Biochemist: The target is the RsbT co-antagonist protein RsbRD N-terminal domain-containing protein from Desulfovibrionaceae, or one domain of it: MSLVQKLSERKEDLTAKWYDLVLSSYPKETQEVWRSNKDQFTNPVGVTIKKVTGELFDLILEWKSADDLAKSLEELIKIRTVQDFAPSKALSFVFLFKKLLRDEFMEELKKEGKLDELLAFEARIDNLGLIAFDIYTKNRDLIAQMRIEEVKRSHHMLLRRVNKIEDASAKGAGQV

The starting design is a 75-residue minibinder: SRVLAVGYRFFRGFKQGKLTVDEVLDKAEKYAYEEANEEDKKKILKIVSKVREKKKEIKNPDFLANNFIFYAFNA

Predicted complex (target, then binder):
């Protein structure tokens, strides 16, 4: 049985474990609240994480559409970026998936002489990590750009207040 | 639109331990009334209302703050 077939048969179990690995970057109390609430309107973060891990699992196994992978991955990475995670924390879930697969399958595949299938599949996960890095960097740059514009706006407003004070002082002095 | 920029500023205050969830919501509401344009004001007040309504059921501050920033991101 190929590694891809083994993964497909265990999708529910493996995606549940991967979801838990994504949640492990949050406080334990928060993990339980997000895991237990399935309503998109009241728990959009938890619902999105679960949706994306299921989608990515299928897309990585299929490995046909870089655009679909990027769209699904960005949905999760956007959340992690606005939550102000450092890149190592925001992206760790990709590499934790690789560790998960090693922990679950390495010994079995060694015995079957199929370790090369695991290495080939890990190359897919490494490429996913590169795509994730590009997405994180893009979204992080957008946030940094927003923060720069906020500083510029604050300086502009301060300068307008200073100019109004100077104009009022000059006008008052001229009146006397 | 400046909803995400302003929301992110207050959310960072929460992440740094400088603001409580209630302070984030109060600051966002104050910004909406005092500085925001009419479109942004409507969006920000809707976000604040959603999070305050949810706070009646779930007290976890991290859950509420993450809902706040998620709604701001998608506004």
């Amino acid at each position: 049985m190929s590694l891809v077939q083994k993964l497909s048969e265990r999708k529910e179990d493996l995606t549940a474990k991967w979801y838990d690995l994504v949640l492990s970057s949050y406080p334990k109390e928060t993990q339980e609240v997000w895991r237990s609430n399935k309503d998109q309107f009241t728990n959009p973060v938890g619902v999105t994480i679960k949706k994306v891990t299921g989608e990515l699992f299928d897309l990585i196994l299929e490995w046909k559409s870089a655009d679909d992978l990027a769209k699904s991955l960005e949905e999760l990475i956007k959340i992690r970026t606005v939550q102000d995670f450092a890149p190592s924390k925001a992206l760790s879930f990709v590499f934790l998936f690789k560790k998960l697969l090693r922990d679950e399958f390495m010994e079995e595949l060694k015995k079957e002489g199929k370790l090369d299938e695991l290495l080939a599949f890990e190359a897919r996960i490494d490429n996913l990590g590169l795509i994730a890095f590009d997405i994180y960097t893009k979204n992080r740059d957008l946030i940094a750009q927003m923060r720069i514009e906020e500083v510029k706006r604050s300086h502009h407003m301060l300068l307008r207040r200073v100019n109004k004070i100077e104009d009022a002082s000059a006008k008052g002095a001229g009146q006397v | 639109s400046r909803v995400l920029a302003v929301g992110y500023r207050f959310f960072r205050g929460f992440k740094q331990g400088k603001l409580t969830v209630d302070e984030v919501l109060d600051k966002a509401e104050k910004y909406a009334y005092e500085e925001a344009n009419e479109e942004d004001k409507k969006k920000i007040l809707k976000i604040v209302s959603k999070v305050r309504e949810k706070k009646k059921e779930i007290k976890n501050p991290d859950f509420l703050a993450n809902n706040f920033i998620f709604y701001a991101f998608n506004a």

How does it sit?

Structural biologist: All the structures and binding outcomes here are computed, not measured. The binder's first helix lies against target residues 82–84 and the helix bearing Met146 and Glu150. Its fourth helix runs from the target's Thr30 and Trp34, past Pro44, to Lys78 and Val82.

Biochemist: Before I order Asn60→Gly, does it hurt binding?

Structural biologist: Yes, predicted binding suffers. This loop asparagine hydrogen-bonds to the target's Thr30. With glycine, the binder cannot be placed reliably, so there are no new contacts to interpret. The starting design remains our template for comparison.

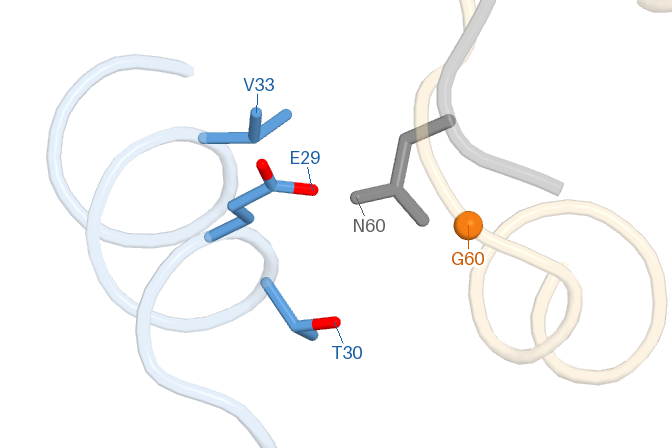
Asn60→Gly, with the old side chain gray, the new residue orange, and target Glu29, Thr30 and Val33 blue. Dashes in these pictures mark polar contacts in a single prediction; only those that persist from model to model count as bonds in the text.

Biochemist: If I drop Arg12→Leu from the panel, do I miss a better binder?

Structural biologist: No, it is predicted to bind about the same. In helix 1, arginine forms a salt bridge with the target's Asp84 but sits near its positive Arg147. Leucine simply rests against Asp84, so losing both attraction and repulsion may even out.

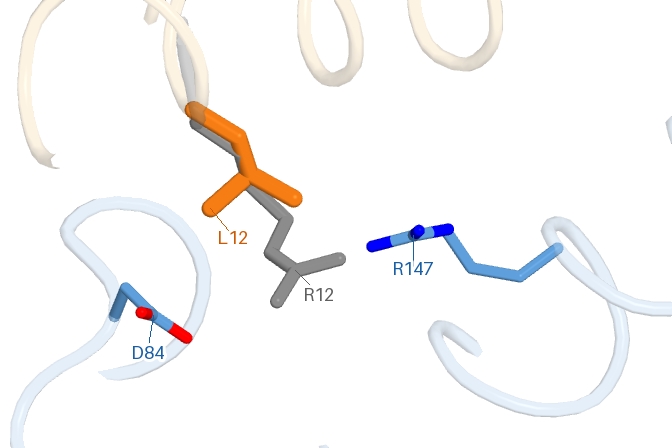
Arg12→Leu beside target Asp84 and Arg147.

Biochemist: Does Phe63→Val disrupt association?

Structural biologist: No, predicted association improves, and this variant becomes the template. In helix 4, phenylalanine contacts the target's Val33, Trp34 and Asn43, whereas valine meets Thr30 and Val33. Binder Ile58 also loses contact with Val33. The smaller side chain may let the helix settle more comfortably.

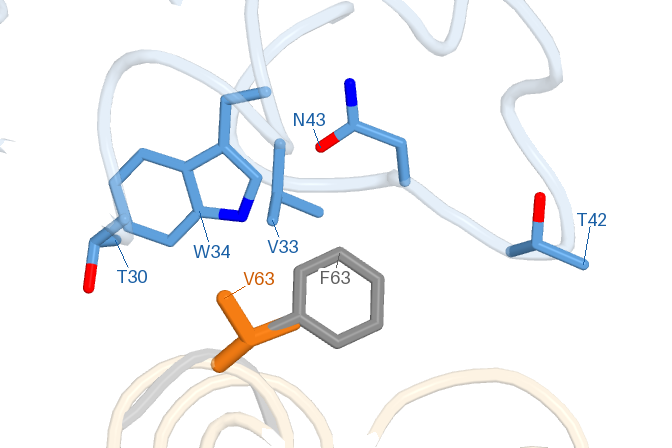
Phe63→Val among target Thr30, Val33, Trp34 and Asn43.

Biochemist: Would the Phe73→Leu variant be preferred over the template?

Structural biologist: Yes, it is predicted to bind far better, and it becomes the template. Leucine keeps this helix 4 position's contacts with target Lys78 and Val82 and adds Ile79. Elsewhere, the target's Thr42 picks up hydrogen bonds from binder Lys54 and Asn67, and packing from Ile58. Leucine probably fits where the rigid ring does not, improving how the whole binder sits.

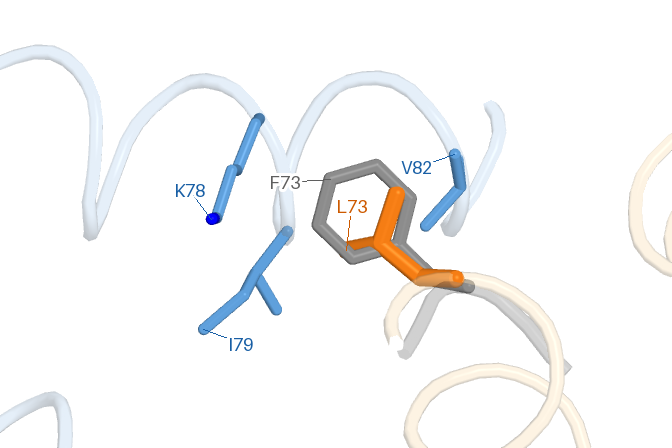
Phe73→Leu with target Lys78, Ile79 and Val82.

Biochemist: Suppose Asn74→Thr were present. Would this be a poorer binder?

Structural biologist: No, about as good in the model, so the template stays. Asparagine, at the end of helix 4, only grazes the target's Lys78, and threonine makes no lasting contact. The Lys54 hydrogen bond and Ile58 packing that link the binder to target Thr42 disappear without evident cost.

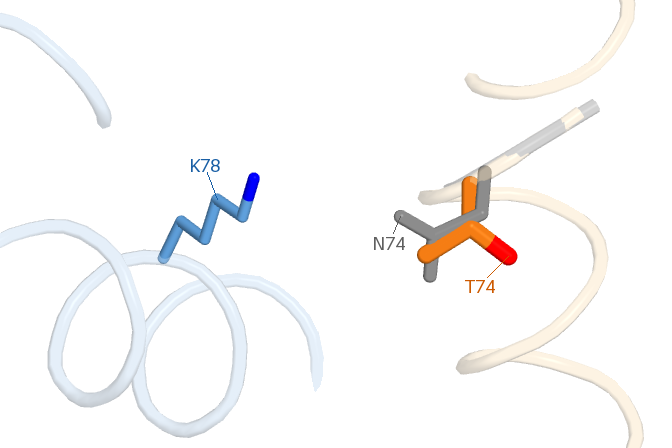
Asn74→Thr near target Lys78.

Biochemist: After Asp62→Ser, does binding go down?

Structural biologist: No, predicted binding stays level. Serine gives up helix 4's packing against target Pro27 but keeps the hydrogen bond to Thr30, which may suffice. Binder Glu57 also replaces Lys54 as a hydrogen-bond partner of target Thr42.

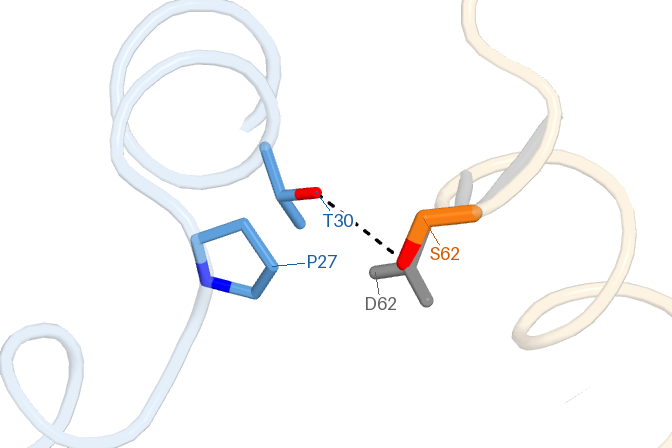
Asp62→Ser beside target Pro27 and Thr30.

Biochemist: Before I order Asn60→Gly on the present template, does it hurt binding here?

Structural biologist: No, it is predicted to be essentially neutral. The hydrogen bond to target Thr30 goes, as do the binder's Lys54 hydrogen bond and Ile58 packing at target Thr42. With Val63 and Leu73 in place, the interface may tolerate a loop change that the starting design cannot.

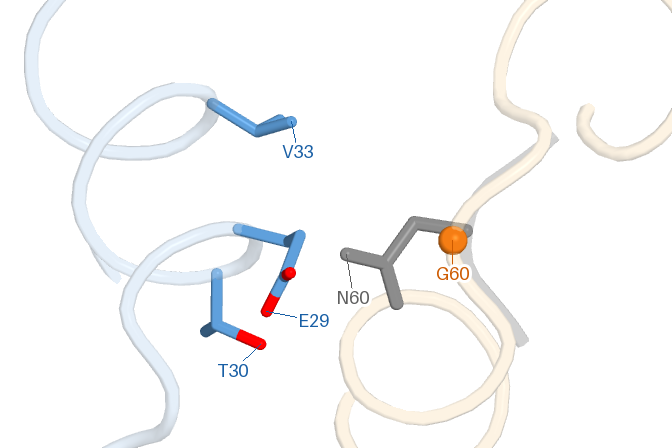
Asn60→Gly near target Glu29, Thr30 and Val33.

Biochemist: I'm tempted to drop Ala5→Met. Would I miss a better binder?

Structural biologist: No, expected binding is about the same. Either residue in helix 1 lies against the target's Met146 and Glu150, so the longer chain finds no new partner. Binder Lys54 loses its hydrogen bond to target Thr42.

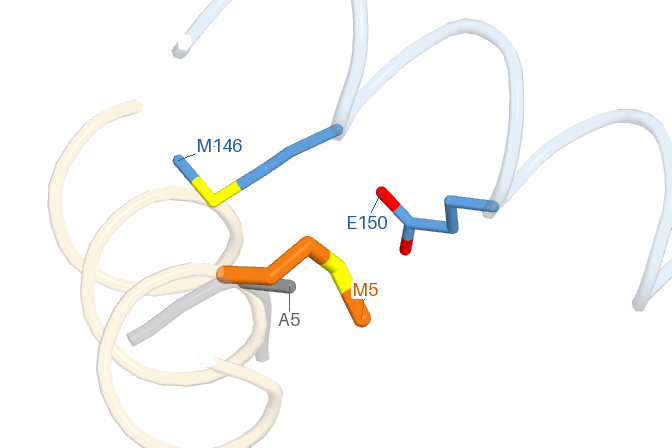
Ala5→Met with target Met146 and Glu150.

Biochemist: Does Leu4→Ser disrupt association?

Structural biologist: Yes, severely, according to the prediction. Leucine in helix 1 nestles against the target's Met146, which small, polar serine hardly reaches. Binder Ala5 also loses target Glu150, and binder Tyr8 loses its packing and hydrogen bond with Asp84, while binder Arg9 comes near the target's like-charged Arg153. A new hydrogen bond from binder Asn74 to target Lys78 does not compensate. Hydrophobic bulk here probably anchors the helix.

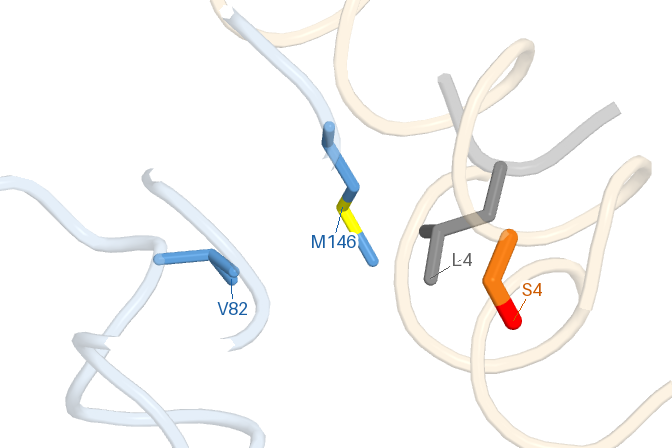
Leu4→Ser near target Val82 and Met146.

Biochemist: Would Tyr71→Phe be preferred over the template?

Structural biologist: No, neither is predicted to bind better. Both rings in helix 4 rest on the target's Pro44. Removing the hydroxyl removes a hydrogen bond to the backbone of target Phe41, suggesting that this bond adds little.

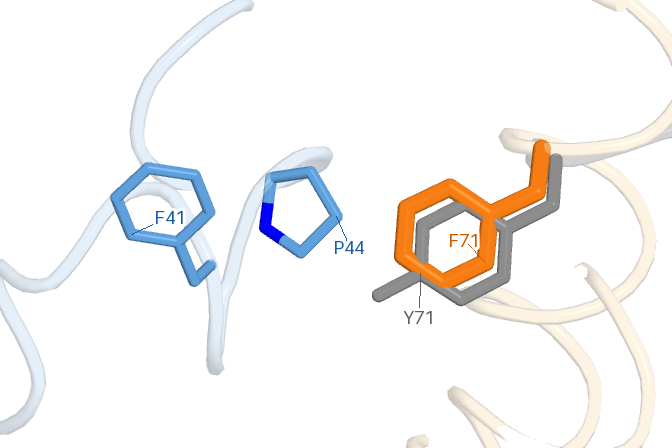
Tyr71→Phe beside target Phe41 and Pro44.

Biochemist: Suppose the binder carried Lys15→Tyr. Would it be poorer?

Structural biologist: Yes, far poorer in the prediction. Lysine in helix 1 only brushes the target's Gln83 and Phe85, while tyrosine presses against Gln83 and Asp84. Binder Tyr8 and Arg12 stop packing against Asp84, and binder Asp62 leaves target Pro27. The ring may crowd its neighbours out of better contacts.

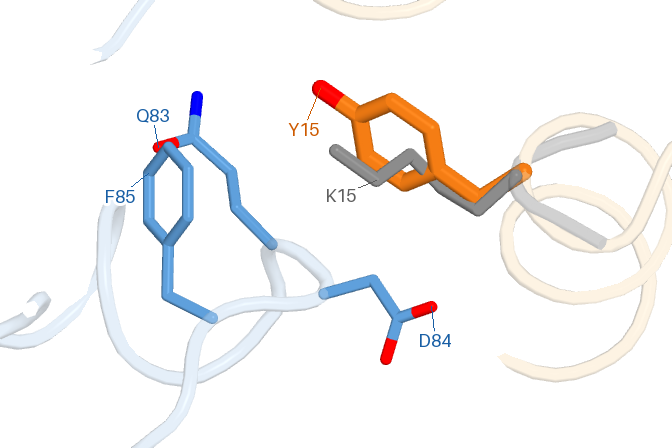
Lys15→Tyr with target Gln83, Asp84 and Phe85.

Biochemist: Does binding fall after Arg9→Lys?

Structural biologist: No, computed binding holds level. Lysine keeps the charge but not this helix 1 position's salt bridge to target Glu150. Binder Ala5 also loses Glu150, while binder Asn60 gains a hydrogen bond to the backbone of target Glu29. The bridge appears dispensable.

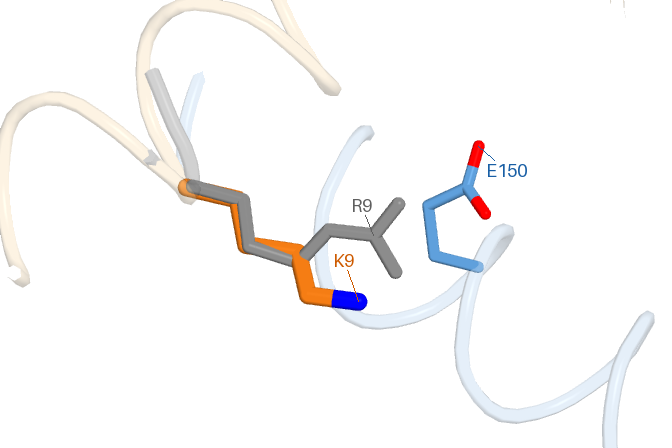
Arg9→Lys near target Glu150.

Biochemist: Before Lys54→Ala goes on the order sheet, does it hurt binding?

Structural biologist: No, it is predicted to help, and this variant becomes the template. Lysine in helix 3 touches the target's Phe41 and Thr42 and hydrogen-bonds to the latter; alanine keeps only the Thr42 packing. Binder Val63 now reaches target Trp34 and binder Phe70 reaches Thr48, although the binder's Arg9 salt bridge goes. Trimming the long side chain may let helix 4 fit more closely.

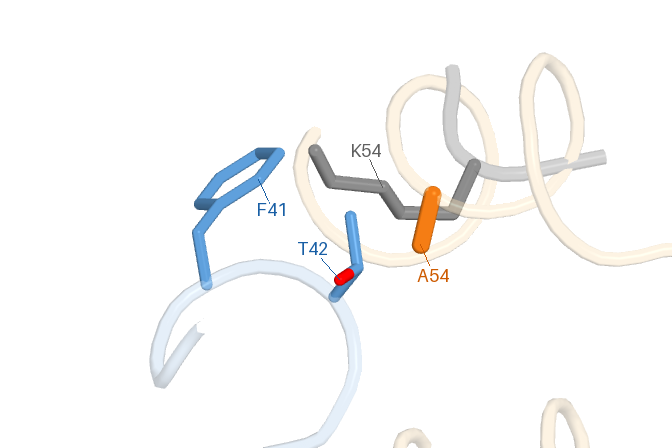
Lys54→Ala beside target Phe41 and Thr42.

Biochemist: Would leaving out Lys50→Ala mean missing a better binder?

Structural biologist: No, modelled binding is about the same. Neither residue at this helix 3 position keeps hold of the target, which probably explains the indifference.

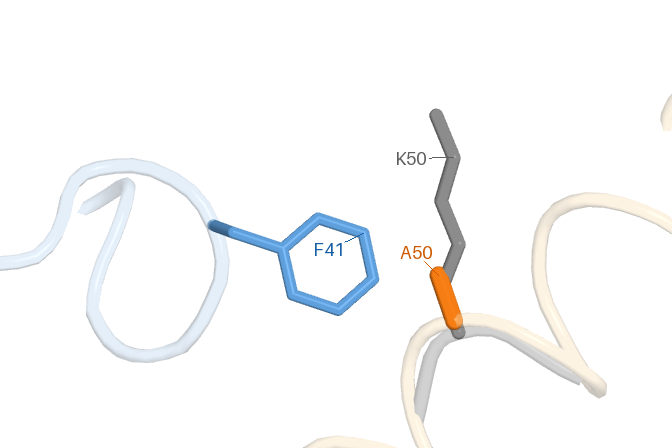
Lys50→Ala with target Phe41.

Biochemist: Does Ile58→Ser disrupt association?

Structural biologist: No, predicted association is essentially unaffected. The loop isoleucine leans on the target's Thr42, whereas serine just skims Val33. Binder Val63 loses target Trp34, but binder Glu57 is no longer near the target's negative Asp39, so the effects may offset each other.

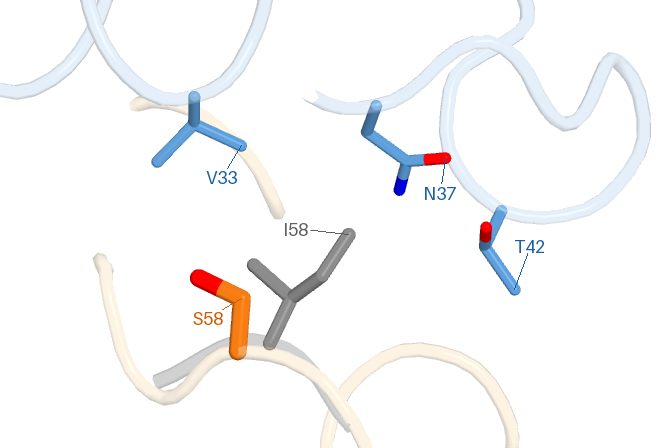
Ile58→Ser among target Val33, Asn37 and Thr42.

Biochemist: Would Leu4→Tyr engage the target better than the template does?

Structural biologist: No, they are predicted to bind about equally. Tyrosine retains the contact with target Met146 and adds Val82. Taken with serine, this suggests that the position needs a sizeable nonpolar surface, either aliphatic or aromatic.

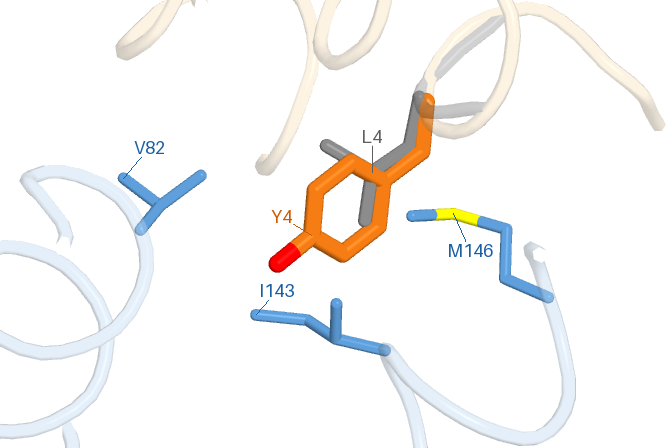
Leu4→Tyr with target Val82, Ile143 and Met146.

Biochemist: Suppose Glu57→Lys were present. Would the binder be poorer?

Structural biologist: No, about as good as before in the model. Glutamate in helix 3 lies near the target's like-charged Asp39, but lysine forms no salt bridge there and only grazes Thr42. That repulsion is probably minor.

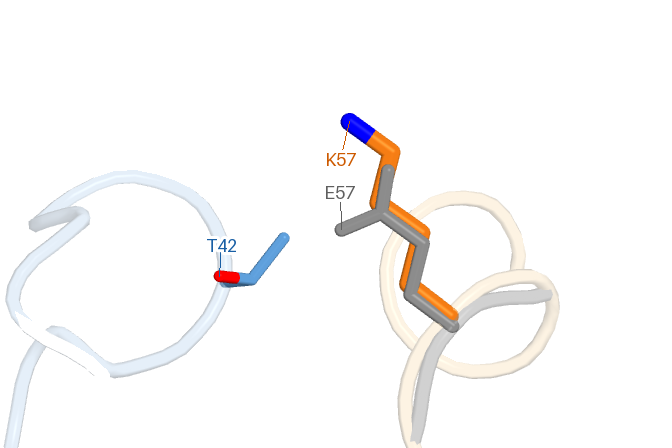
Glu57→Lys near target Thr42.

Biochemist: Which design is best overall?

Structural biologist: The one carrying the substitutions Phe63→Val, Phe73→Leu and Lys54→Ala: SRVLAVGYRFFRGFKQGKLTVDEVLDKAEKYAYEEANEEDKKKILKIVSKVREAKKEIKNPDVLANNFIFYALNA

Its interface is confidently modelled, and it is predicted to bind far better than the start.

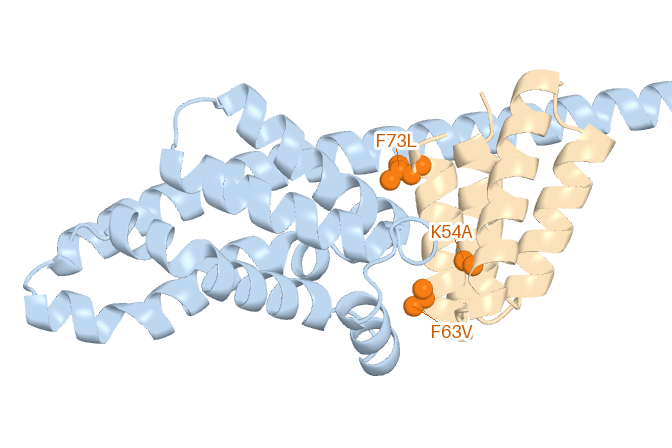
The final complex, with the target pale blue, the binder pale orange, and the side chains of Ala54, Val63 and Leu73 as orange spheres.

Biochemist: So what does this target want from a binder?

Structural biologist: The predictions favor nonpolar side chains of well-matched size: leucine at binder position 73 against target Lys78, Ile79 and Val82, valine at 63 against Thr30, Val33 and Trp34, and alanine at 54 against Thr42. They also favor bulk at position 4, leucine or tyrosine, against target Met146. Binder Tyr8 and Phe70 make broad aromatic contacts, though no variant tests them.

The predictions disfavor phenylalanine at 63 or 73, serine at 4 and tyrosine at 15, and tolerate glycine at 60 only on an improved template. The salt bridges from binder Arg9 and Arg12 and the Tyr71 hydrogen bond each seem expendable, so fit appears to matter more than any of these polar contacts.